# Mutating a minibinder against a Plesiomonas shigelloides DUF559 protein

The target was a DUF559 domain-containing protein from Plesiomonas shigelloides.

Target sequence: MLVMSEIEARRLLGGQSAIKAKPTSDAKNKKAQERKLRSEVFAQLVGLPKPVSEYVFHPTRKWRLDFAWPEYRLALEIHGGVYSGGRHTRGAGFTEDREKMNEAALLGWTVIEATAEQVRSGKLRGWVERALQRRRIGG

Starting minibinder: SAEEELEEEIAEIRAYYEYLFNRAKSFFQRATEQIRAMAAEEEEGEEESEEEDEEAEEALDLLEERYFDRLFELSAEMEREIAEVRRELEEAA

Modelled complex:
Amino acid sequence: MLVMSEIEARRLLGGQSAIKAKPTSDAKNKKAQERKLRSEVFAQLVGLPKPVSEYVFHPTRKWRLDFAWPEYRLALEIHGGVYSGGRHTRGAGFTEDREKMNEAALLGWTVIEATAEQVRSGKLRGWVERALQRRRIGG
Amino acid sequence: SAEEELEEEIAEIRAYYEYLFNRAKSFFQRATEQIRAMAAEEEEGEEESEEEDEEAEEALDLLEERYFDRLFELSAEMEREIAEVRRELEEAA
């Protein structure tokens, strides 16, 4: 649990180094968990067209979609490691996420969002199959 | 019957690709263990190095990417072969 003044400094993230920003055992474990989630997503999608990871979709902003099929304007956002509502947003982070999603929609993207549990259950695969099938019927 | 022969061909195709999927998985698991073992040995024999840990993580990421590239490729090849066999079955009917 962090004290309030240090929490505010840590949220700025670049202004005052939050502990020298050195990797720790927890940071290594977090990377391993992220790799496992990415592997679970790919494993669920084998048999479908291969998506691109970490796709930059916007011409002037550095927003990334976790997985994308640009030729179909279809993308996935996977919410792993959620803490009681995600990224500890209290306005600014939530607002920027809304802007990102709105801009994706205005650029013609269909974005499917899922939790890690929905990936593992196969619900994500089912949604992706339906989205791709609609594209083939239209095409 | 021609229909039974085509169904046997589909089953052979699936079995062949399942074998290839299993071999790819075994290779991926063995290579992953190799990378992890090399990183652990270096940590015991020398001072901790974030460069060495980062190199191992990059190797694991690349290995995973190549592994899934192979799985996606194998899956696409299998589906194409099965689709051809099914087309022949429909023409025979």
């Amino acid at each position: 649990m962090l004290v309030m003044s240090e929490i505010e400094a840590r949220r700025l993230l670049g202004g005052q180094s939050a502990i020298k920003a050195k990797p720790t055992s927890d940071a290594k474990n977090k990377k391993a968990q992220e790799r496992k989630l990415r592997s679970e997503v790919f494993a669920q999608l084998v048999g479908l067209p291969k998506p691109v990871s970490e796709y930059v979709f916007h011409p002037t902003r550095k927003w990334r979609l976790d997985f994308a099929w640009p030729e179909y304007r279809l993308a996935l956002e996977i919410h792993g490691g959620v803490y009681s509502g995600g990224r500890h947003t209290r306005g600014a982070g939530f607002t920027e996420d809304r802007e990102k999603m709105n801009e994706a929609a205005l650029l013609g993207w269909t974005v499917i969002e899922a939790t890690a549990e929905q990936v593992r259950s196969g619900k994500l695969r089912g949604w992706v199959e339906r989205a791709l099938q609609r594209r083939r019927i239209g095409g | 019957s021609a229909e039974e022969e085509l169904e046997e061909e589909i089953a052979e195709i699936r079995a062949y690709y399942e074998y290839l999927f299993n071999r790819a998985k075994s290779f991926f698991q063995r290579a992953t263990e190799q990378i992890r073992a090399m990183a652990a040995e270096e940590e015991e024999g020398e001072e901790e190095s974030e460069e060495e840990d980062e190199e191992a993580e990059e190797a694991l990421d690349l290995l995973e990417e190549r592994y899934f590239d192979r799985l996606f490729e194998l899956s696409a090849e299998m589906e194409r072969e099965i689709a051809e066999v099914r087309r022949e079955l429909e023409e025979a009917a």

All structures and changes in binding described here were computed predictions, not laboratory measurements.

Mutant 1. The binder mutation E79N ranked higher than the starting design. E79, on the binder's second helix, had made no lasting contact, whereas N79 hydrogen-bonded to the backbone of G47 in a target loop. An asparagine amide can donate a hydrogen bond as well as accept one, which probably suited this stretch of main chain. The binder also shifted: D61 came to rest against target R35, L60 left it, and E64 lost its bond to the backbone of target S39. This mutant became the reference, the design on which further mutations were made and against which they were judged.

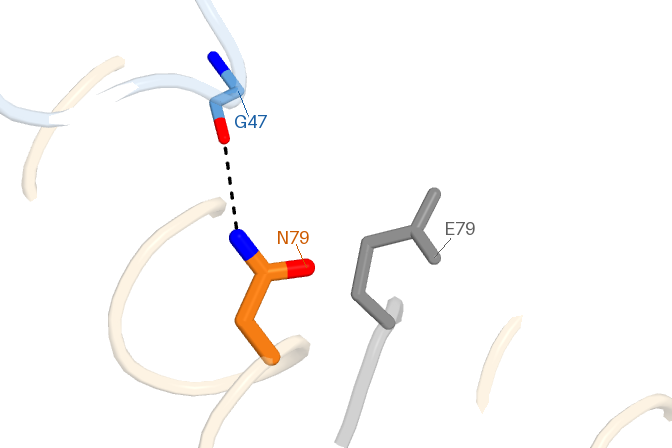
E79N beside target G47, with the old side chain in gray, the new one in orange and the target in blue. Each close-up shows one of several predicted models, with close polar atoms joined by dashes; the text counts only contacts that most of the models share.

Mutant 2. With E50D, E64A and F72L together, the modelled interface deteriorated sharply. All three sites lay on helix 2. In the reference, E50 only grazed target K22 and E64 hydrogen-bonded to target S39, while F72 packed against target F42, L45, V46, P49, K50 and P51, a largely nonpolar patch where a helix runs into a loop. The mutant could not be placed with confidence, so its contacts were unknown. Losing the aromatic ring was a plausible cause, though the mutations could not be separated.

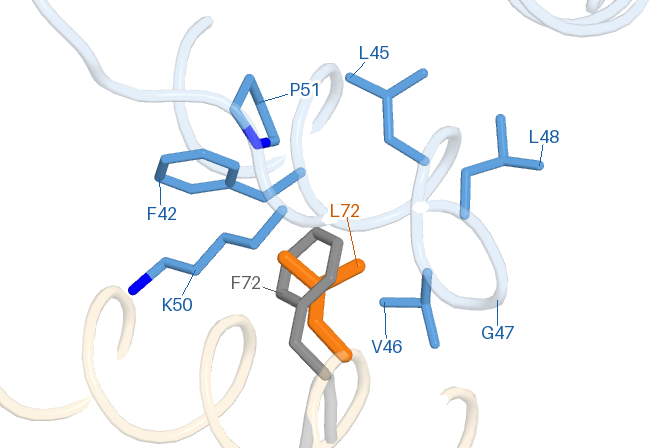
F72L, placed on the reference pose, among target residues including F42, L45, V46 and P51.

Mutant 3. E54M, E64P and L71K scored far below the reference. M54 gained a contact with target P23, but P64 gave up the hydrogen bond to target S39 and scarcely reached it. K71 still lay against target V46, now bringing a charge to a nonpolar neighbor. Proline lacks the backbone NH that a helix needs, so P64 may have distorted helix 2. The shifted pose added salt bridges from E57 and E65 to target K28 and R38, and packing between F68 and target V46, a reminder that extra contacts need not mean a better design.

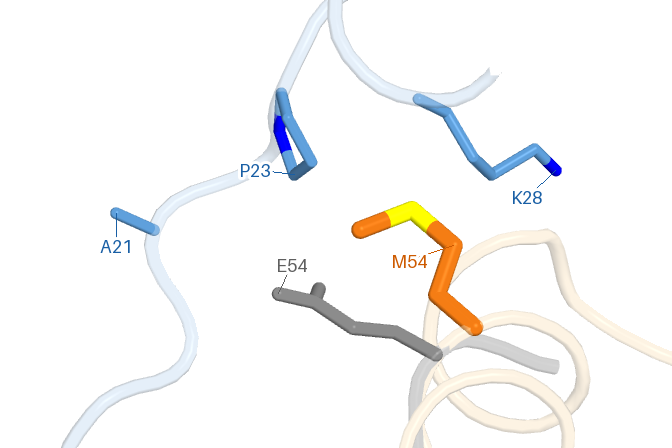
E54M near target A21, P23 and K28.

Mutant 4. E48K, E50N and E54M left the ranking essentially unchanged, and the reference was retained. K48, in a binder loop, made no persistent contact, just like the glutamate before it. N50 traded a glancing contact with target K22 for equally faint ones with P23 and K28, and M54 again packed against target P23. This end of the helix appeared tolerant, which made E54M an unlikely culprit in mutant 3.

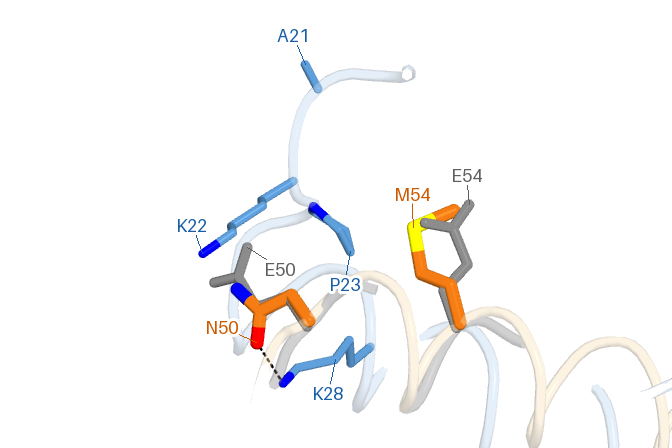
E50N and E54M beside target A21, K22, P23 and K28.

Mutant 5. Combining E50R, E64M and F72R brought a large predicted loss. No reliable pose emerged to show what replaced E50's slight contact with target K22, E64's bond to target S39 or the packing of F72. Arginine at 72 would put a positive charge into a mostly nonpolar patch, close to target K50. That seemed a likely problem, and the result said little about the other two mutations individually.

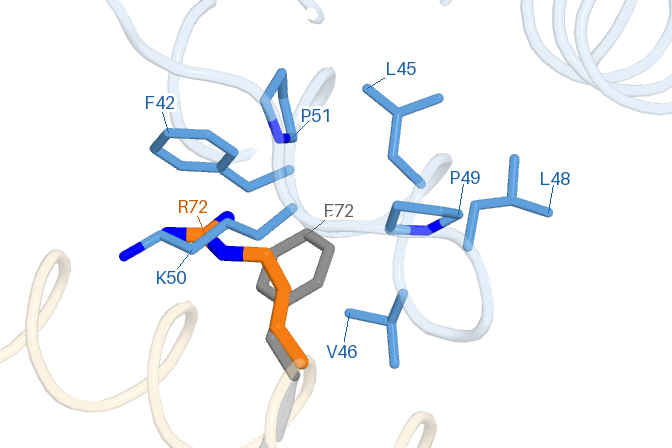
F72R, placed on the reference pose, with target residues including F42, V46 and K50.

Mutant 6. The pair E50S and F72H was strongly disfavored by the calculation. Again the binder had no dependable placement. E50 had hardly touched the target and had already tolerated asparagine, so suspicion fell on position 72. Histidine keeps a flat ring, but one smaller and more polar than phenylalanine's, and probably a poor partner for target F42, L45 and V46.

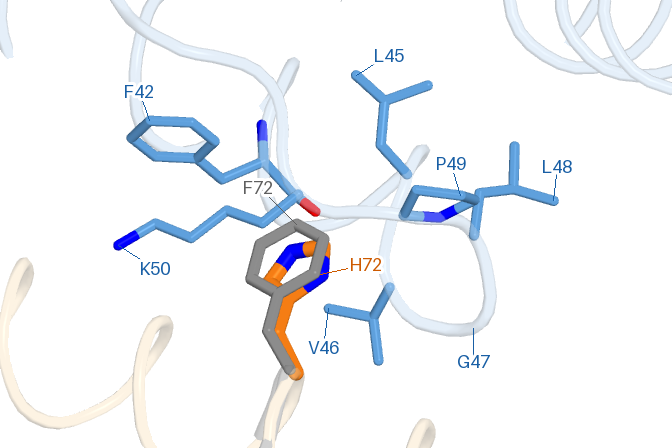
F72H, placed on the reference pose, near target F42, L45, V46 and P49.

Mutant 7. E57D with F72H also ranked far lower, and its pose was uncertain. E57, on helix 2, had only brushed target R35, and aspartate preserved its charge. The mutation shared with mutant 6 was F72H, which strengthened the inference that histidine could not reproduce the packing of phenylalanine.

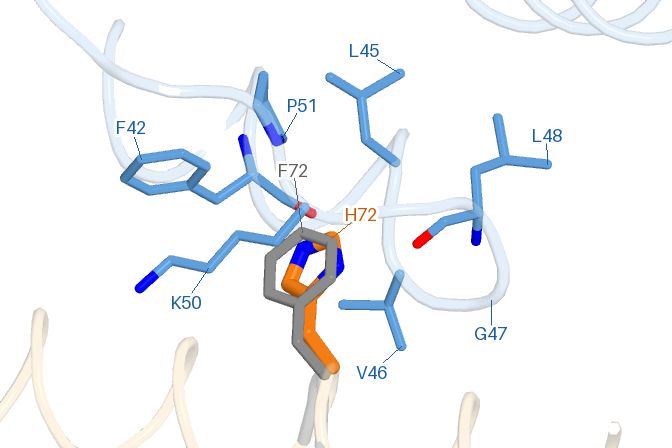
F72H, placed on the reference pose, alongside target F42, L45, V46 and P51.

Mutant 8. S75R alone scored below the reference. S75, about a helical turn beyond F72, had hydrogen-bonded to the backbone of target G47. R75 instead lay against target V46 and G47, and the binder moved. E64 gained packing on target S39, but N79 lost its bond to target G47 and D61 its packing on target R35. The long side chain seemed too bulky for a site so close to the target loop.

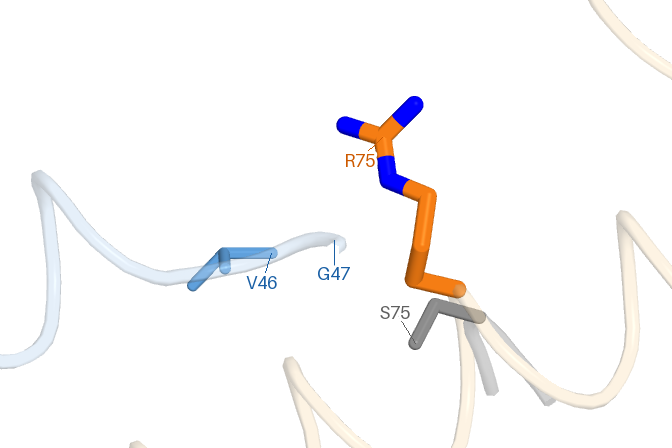
S75R next to target V46 and G47.

Mutant 9. After the single mutation F72G, the modelled interface deteriorated greatly. Glycine removed the whole side chain that had covered the patch from target F42 to P51, and no trustworthy pose remained. Here position 72 was isolated, and changing it was sufficient for a large loss. Glycine also destabilizes helices, but the similar results with leucine, arginine and histidine pointed to the missing phenyl ring as the common cause.

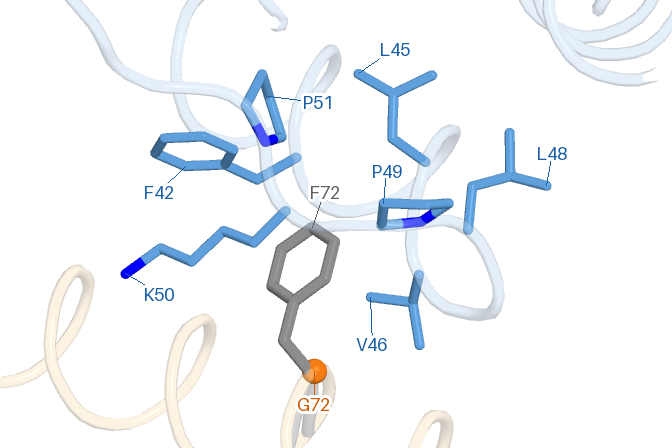
F72G, placed on the reference pose, facing target residues including F42, L45, V46 and P51.

Mutant 10. E54P, D69S and N79L together ranked lower. Position 54 made no lasting contact before or after, although proline could have disturbed helix 2. S69 lost the salt bridge that D69 had formed with target K50 and hardly reached that lysine. L79, whose side chain cannot hydrogen-bond, only skimmed target G47. The pose shifted, and any of these mutations could have contributed.

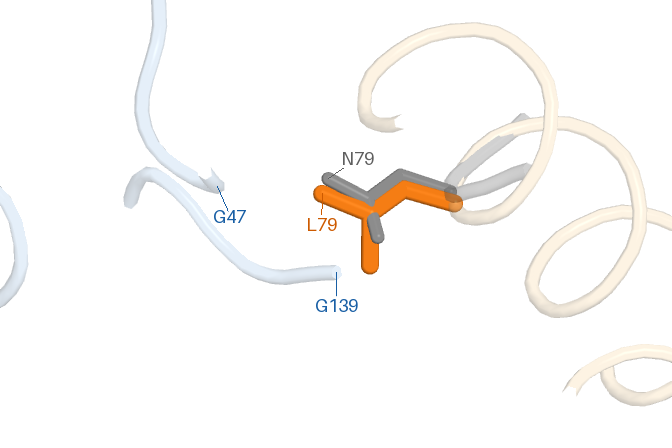
N79L with target G47 and G139.

Mutant 11. The calculation disfavored F68I. In the middle of helix 2, F68 had packed against S39, F42 and A43 of the target helix. I68 touched the same residues, so contact partners alone did not explain the loss, but the binder adopted a different pose. A branched aliphatic side chain may have fitted this surface less well than a flat ring, even though both are hydrophobic.

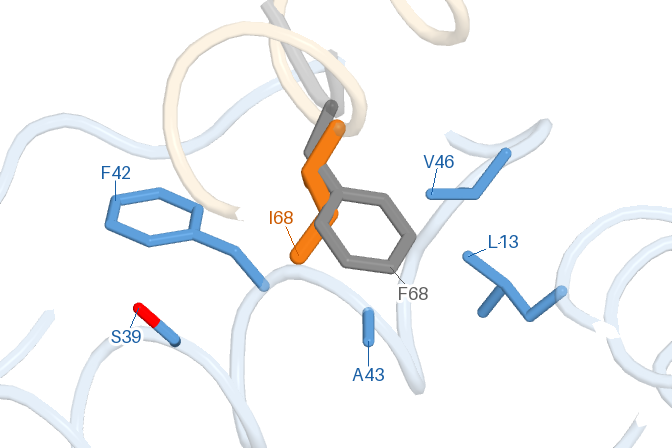
F68I against target S39, F42 and A43, with L13 and V46 also drawn.

Mutant 12. E57D by itself scored level with the reference and was not adopted. Despite some movement of the binder, D57 touched target R35 as lightly as E57 had. Shortening this acidic side chain made little difference, further implicating F72H in mutant 7.

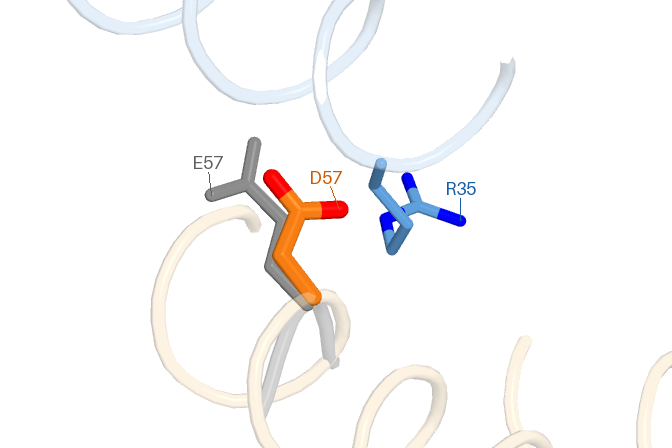
E57D beside target R35.

Mutant 13. For E54K with F72L, the predicted loss was large. The mutant had no credible pose to inspect. E54 had made no steady contact, although a lysine there might have been unwelcome near the target's basic residues. The simpler reading, consistent with mutant 2, was that leucine lacked the size or shape to replace F72 against target F42 and its neighbors.

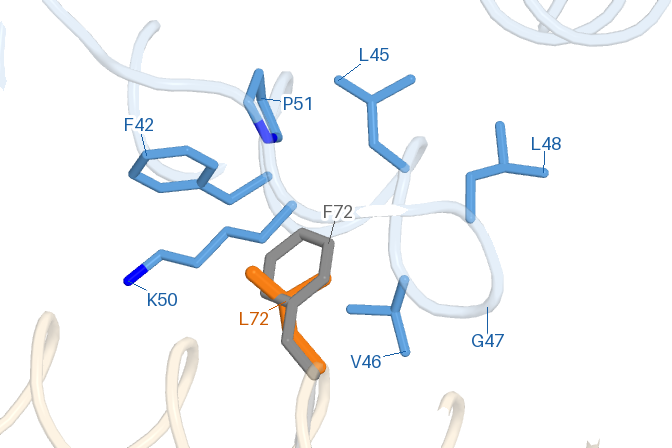
F72L, placed on the reference pose, beside target residues including F42, L45, V46 and K50.

Mutant 14. E57D, E64M and E88R together scored above the reference. M64 exchanged the hydrogen bond to target S39 for packing against target R38, S39 and F42. Methionine is flexible and nonpolar, well suited to lying between an aromatic ring and the aliphatic stem of an arginine. In the shifted pose, D57 formed a salt bridge with target R35, L60 returned to that arginine and F68 reached target V46. Position 88, late in helix 2, stayed out of contact. Since E57D alone had been neutral, E64M was the likeliest contributor, though it was never isolated; its effect in mutant 5 had presumably been masked by F72R. All three mutations passed into the new reference.

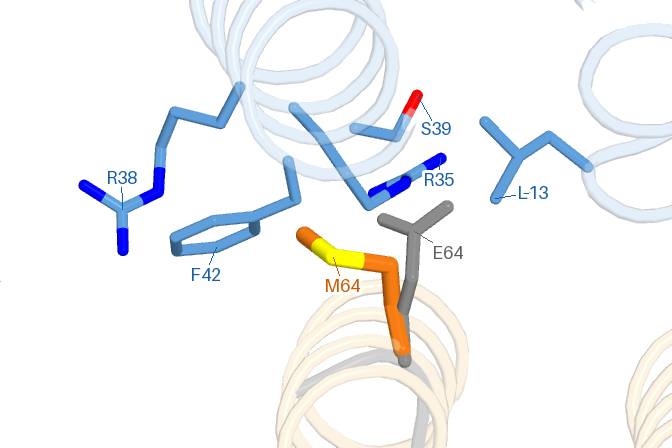
E64M among target R38, S39 and F42, with L13 and R35 also drawn.

Mutant 15. F21M and S75A gave a predicted gain. Position 21, on helix 1, had no stable contact with the target in either form. A75 surrendered serine's hydrogen bond to the backbone of target G47 and only lightly touched target V46 and G47, so the contacts did not account for the improvement. Alanine's small size and preference for helices may have helped, or M21 may have let the binder settle differently, as the pose did shift. Both mutations were kept in the reference.

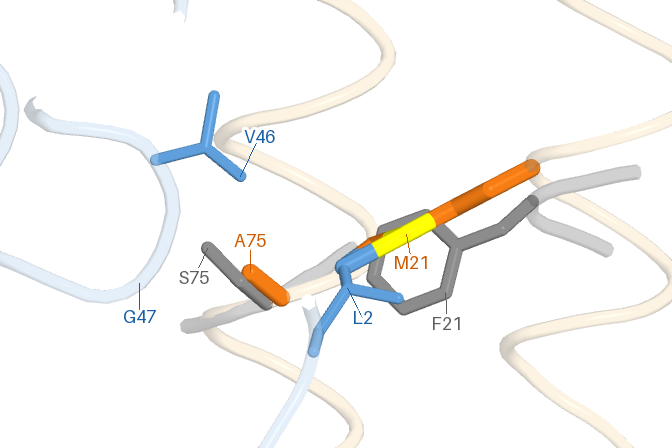
S75A and F21M, shown with target L2, V46 and G47.

Mutant 16. Q29M with A75L ranked lower than the reference. Position 29, on helix 1, remained without a steady target contact. L75 packed more fully against target V46 and G47 than alanine had, but the binder shifted and F72 lost contact with target P49. Q29M could not be excluded, yet the echo of S75R suggested that bulk at 75 pushed neighboring residues off the target loop.

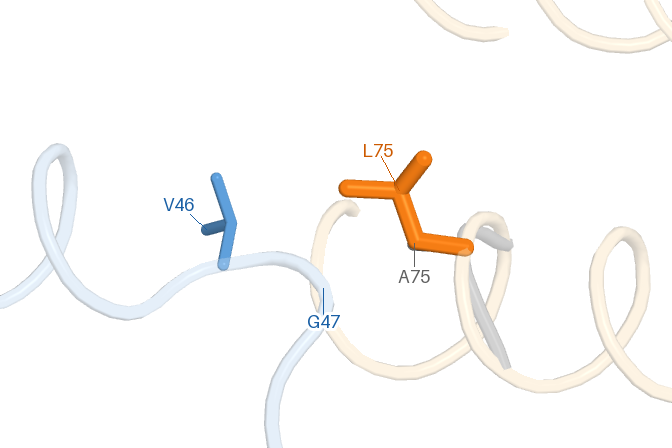
A75L against target V46 and G47.

The best design overall was mutant 15, which carried F21M, E57D, E64M, S75A, E79N and E88R. It ranked far above the starting design, and its interface was predicted with confidence.

Final sequence: SAEEELEEEIAEIRAYYEYLMNRAKSFFQRATEQIRAMAAEEEEGEEESEEEDEEADEALDLLMERYFDRLFELAAEMNREIAEVRRRLEEAA

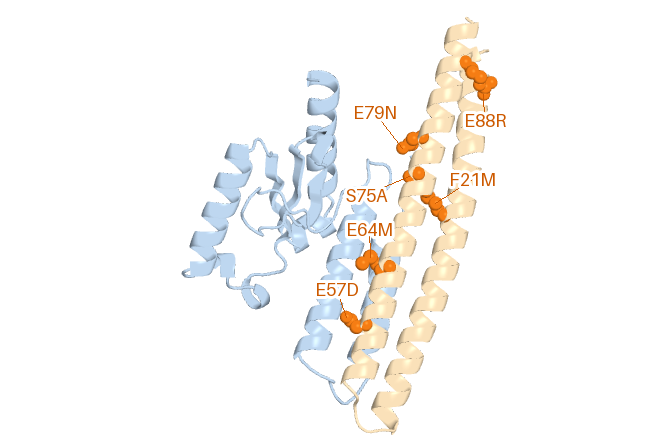
The final complex, with the target in pale blue, the binder in pale orange and the side chains that differ from the start as orange spheres.

Taken together, the predictions favored a binder helix that presented a nonpolar face to the surface around target F42 and V46. Phenylalanine at 72 was central, as every mutant that replaced it ranked far lower. Phenylalanine was also preferred to isoleucine at 68, with L71 against target V46 and methionine at 64 extending the packing toward target R38. Beside the target loop, the calculation favored a small residue at 75 and asparagine at 79 to bond with the backbone of G47.

Around this core, the best model paired binder acids with target bases: E43 and D53 with K28, D57 with R35, D61 with R35 and R38, and D69 with K50. Binder L60 also packed against target R35. Most of these contacts were never tested individually. The predictions argued against replacing either interface phenylalanine or adding bulk at 75 and, less directly, against putting proline in helix 2 or giving up the polar contacts at 69 and 79.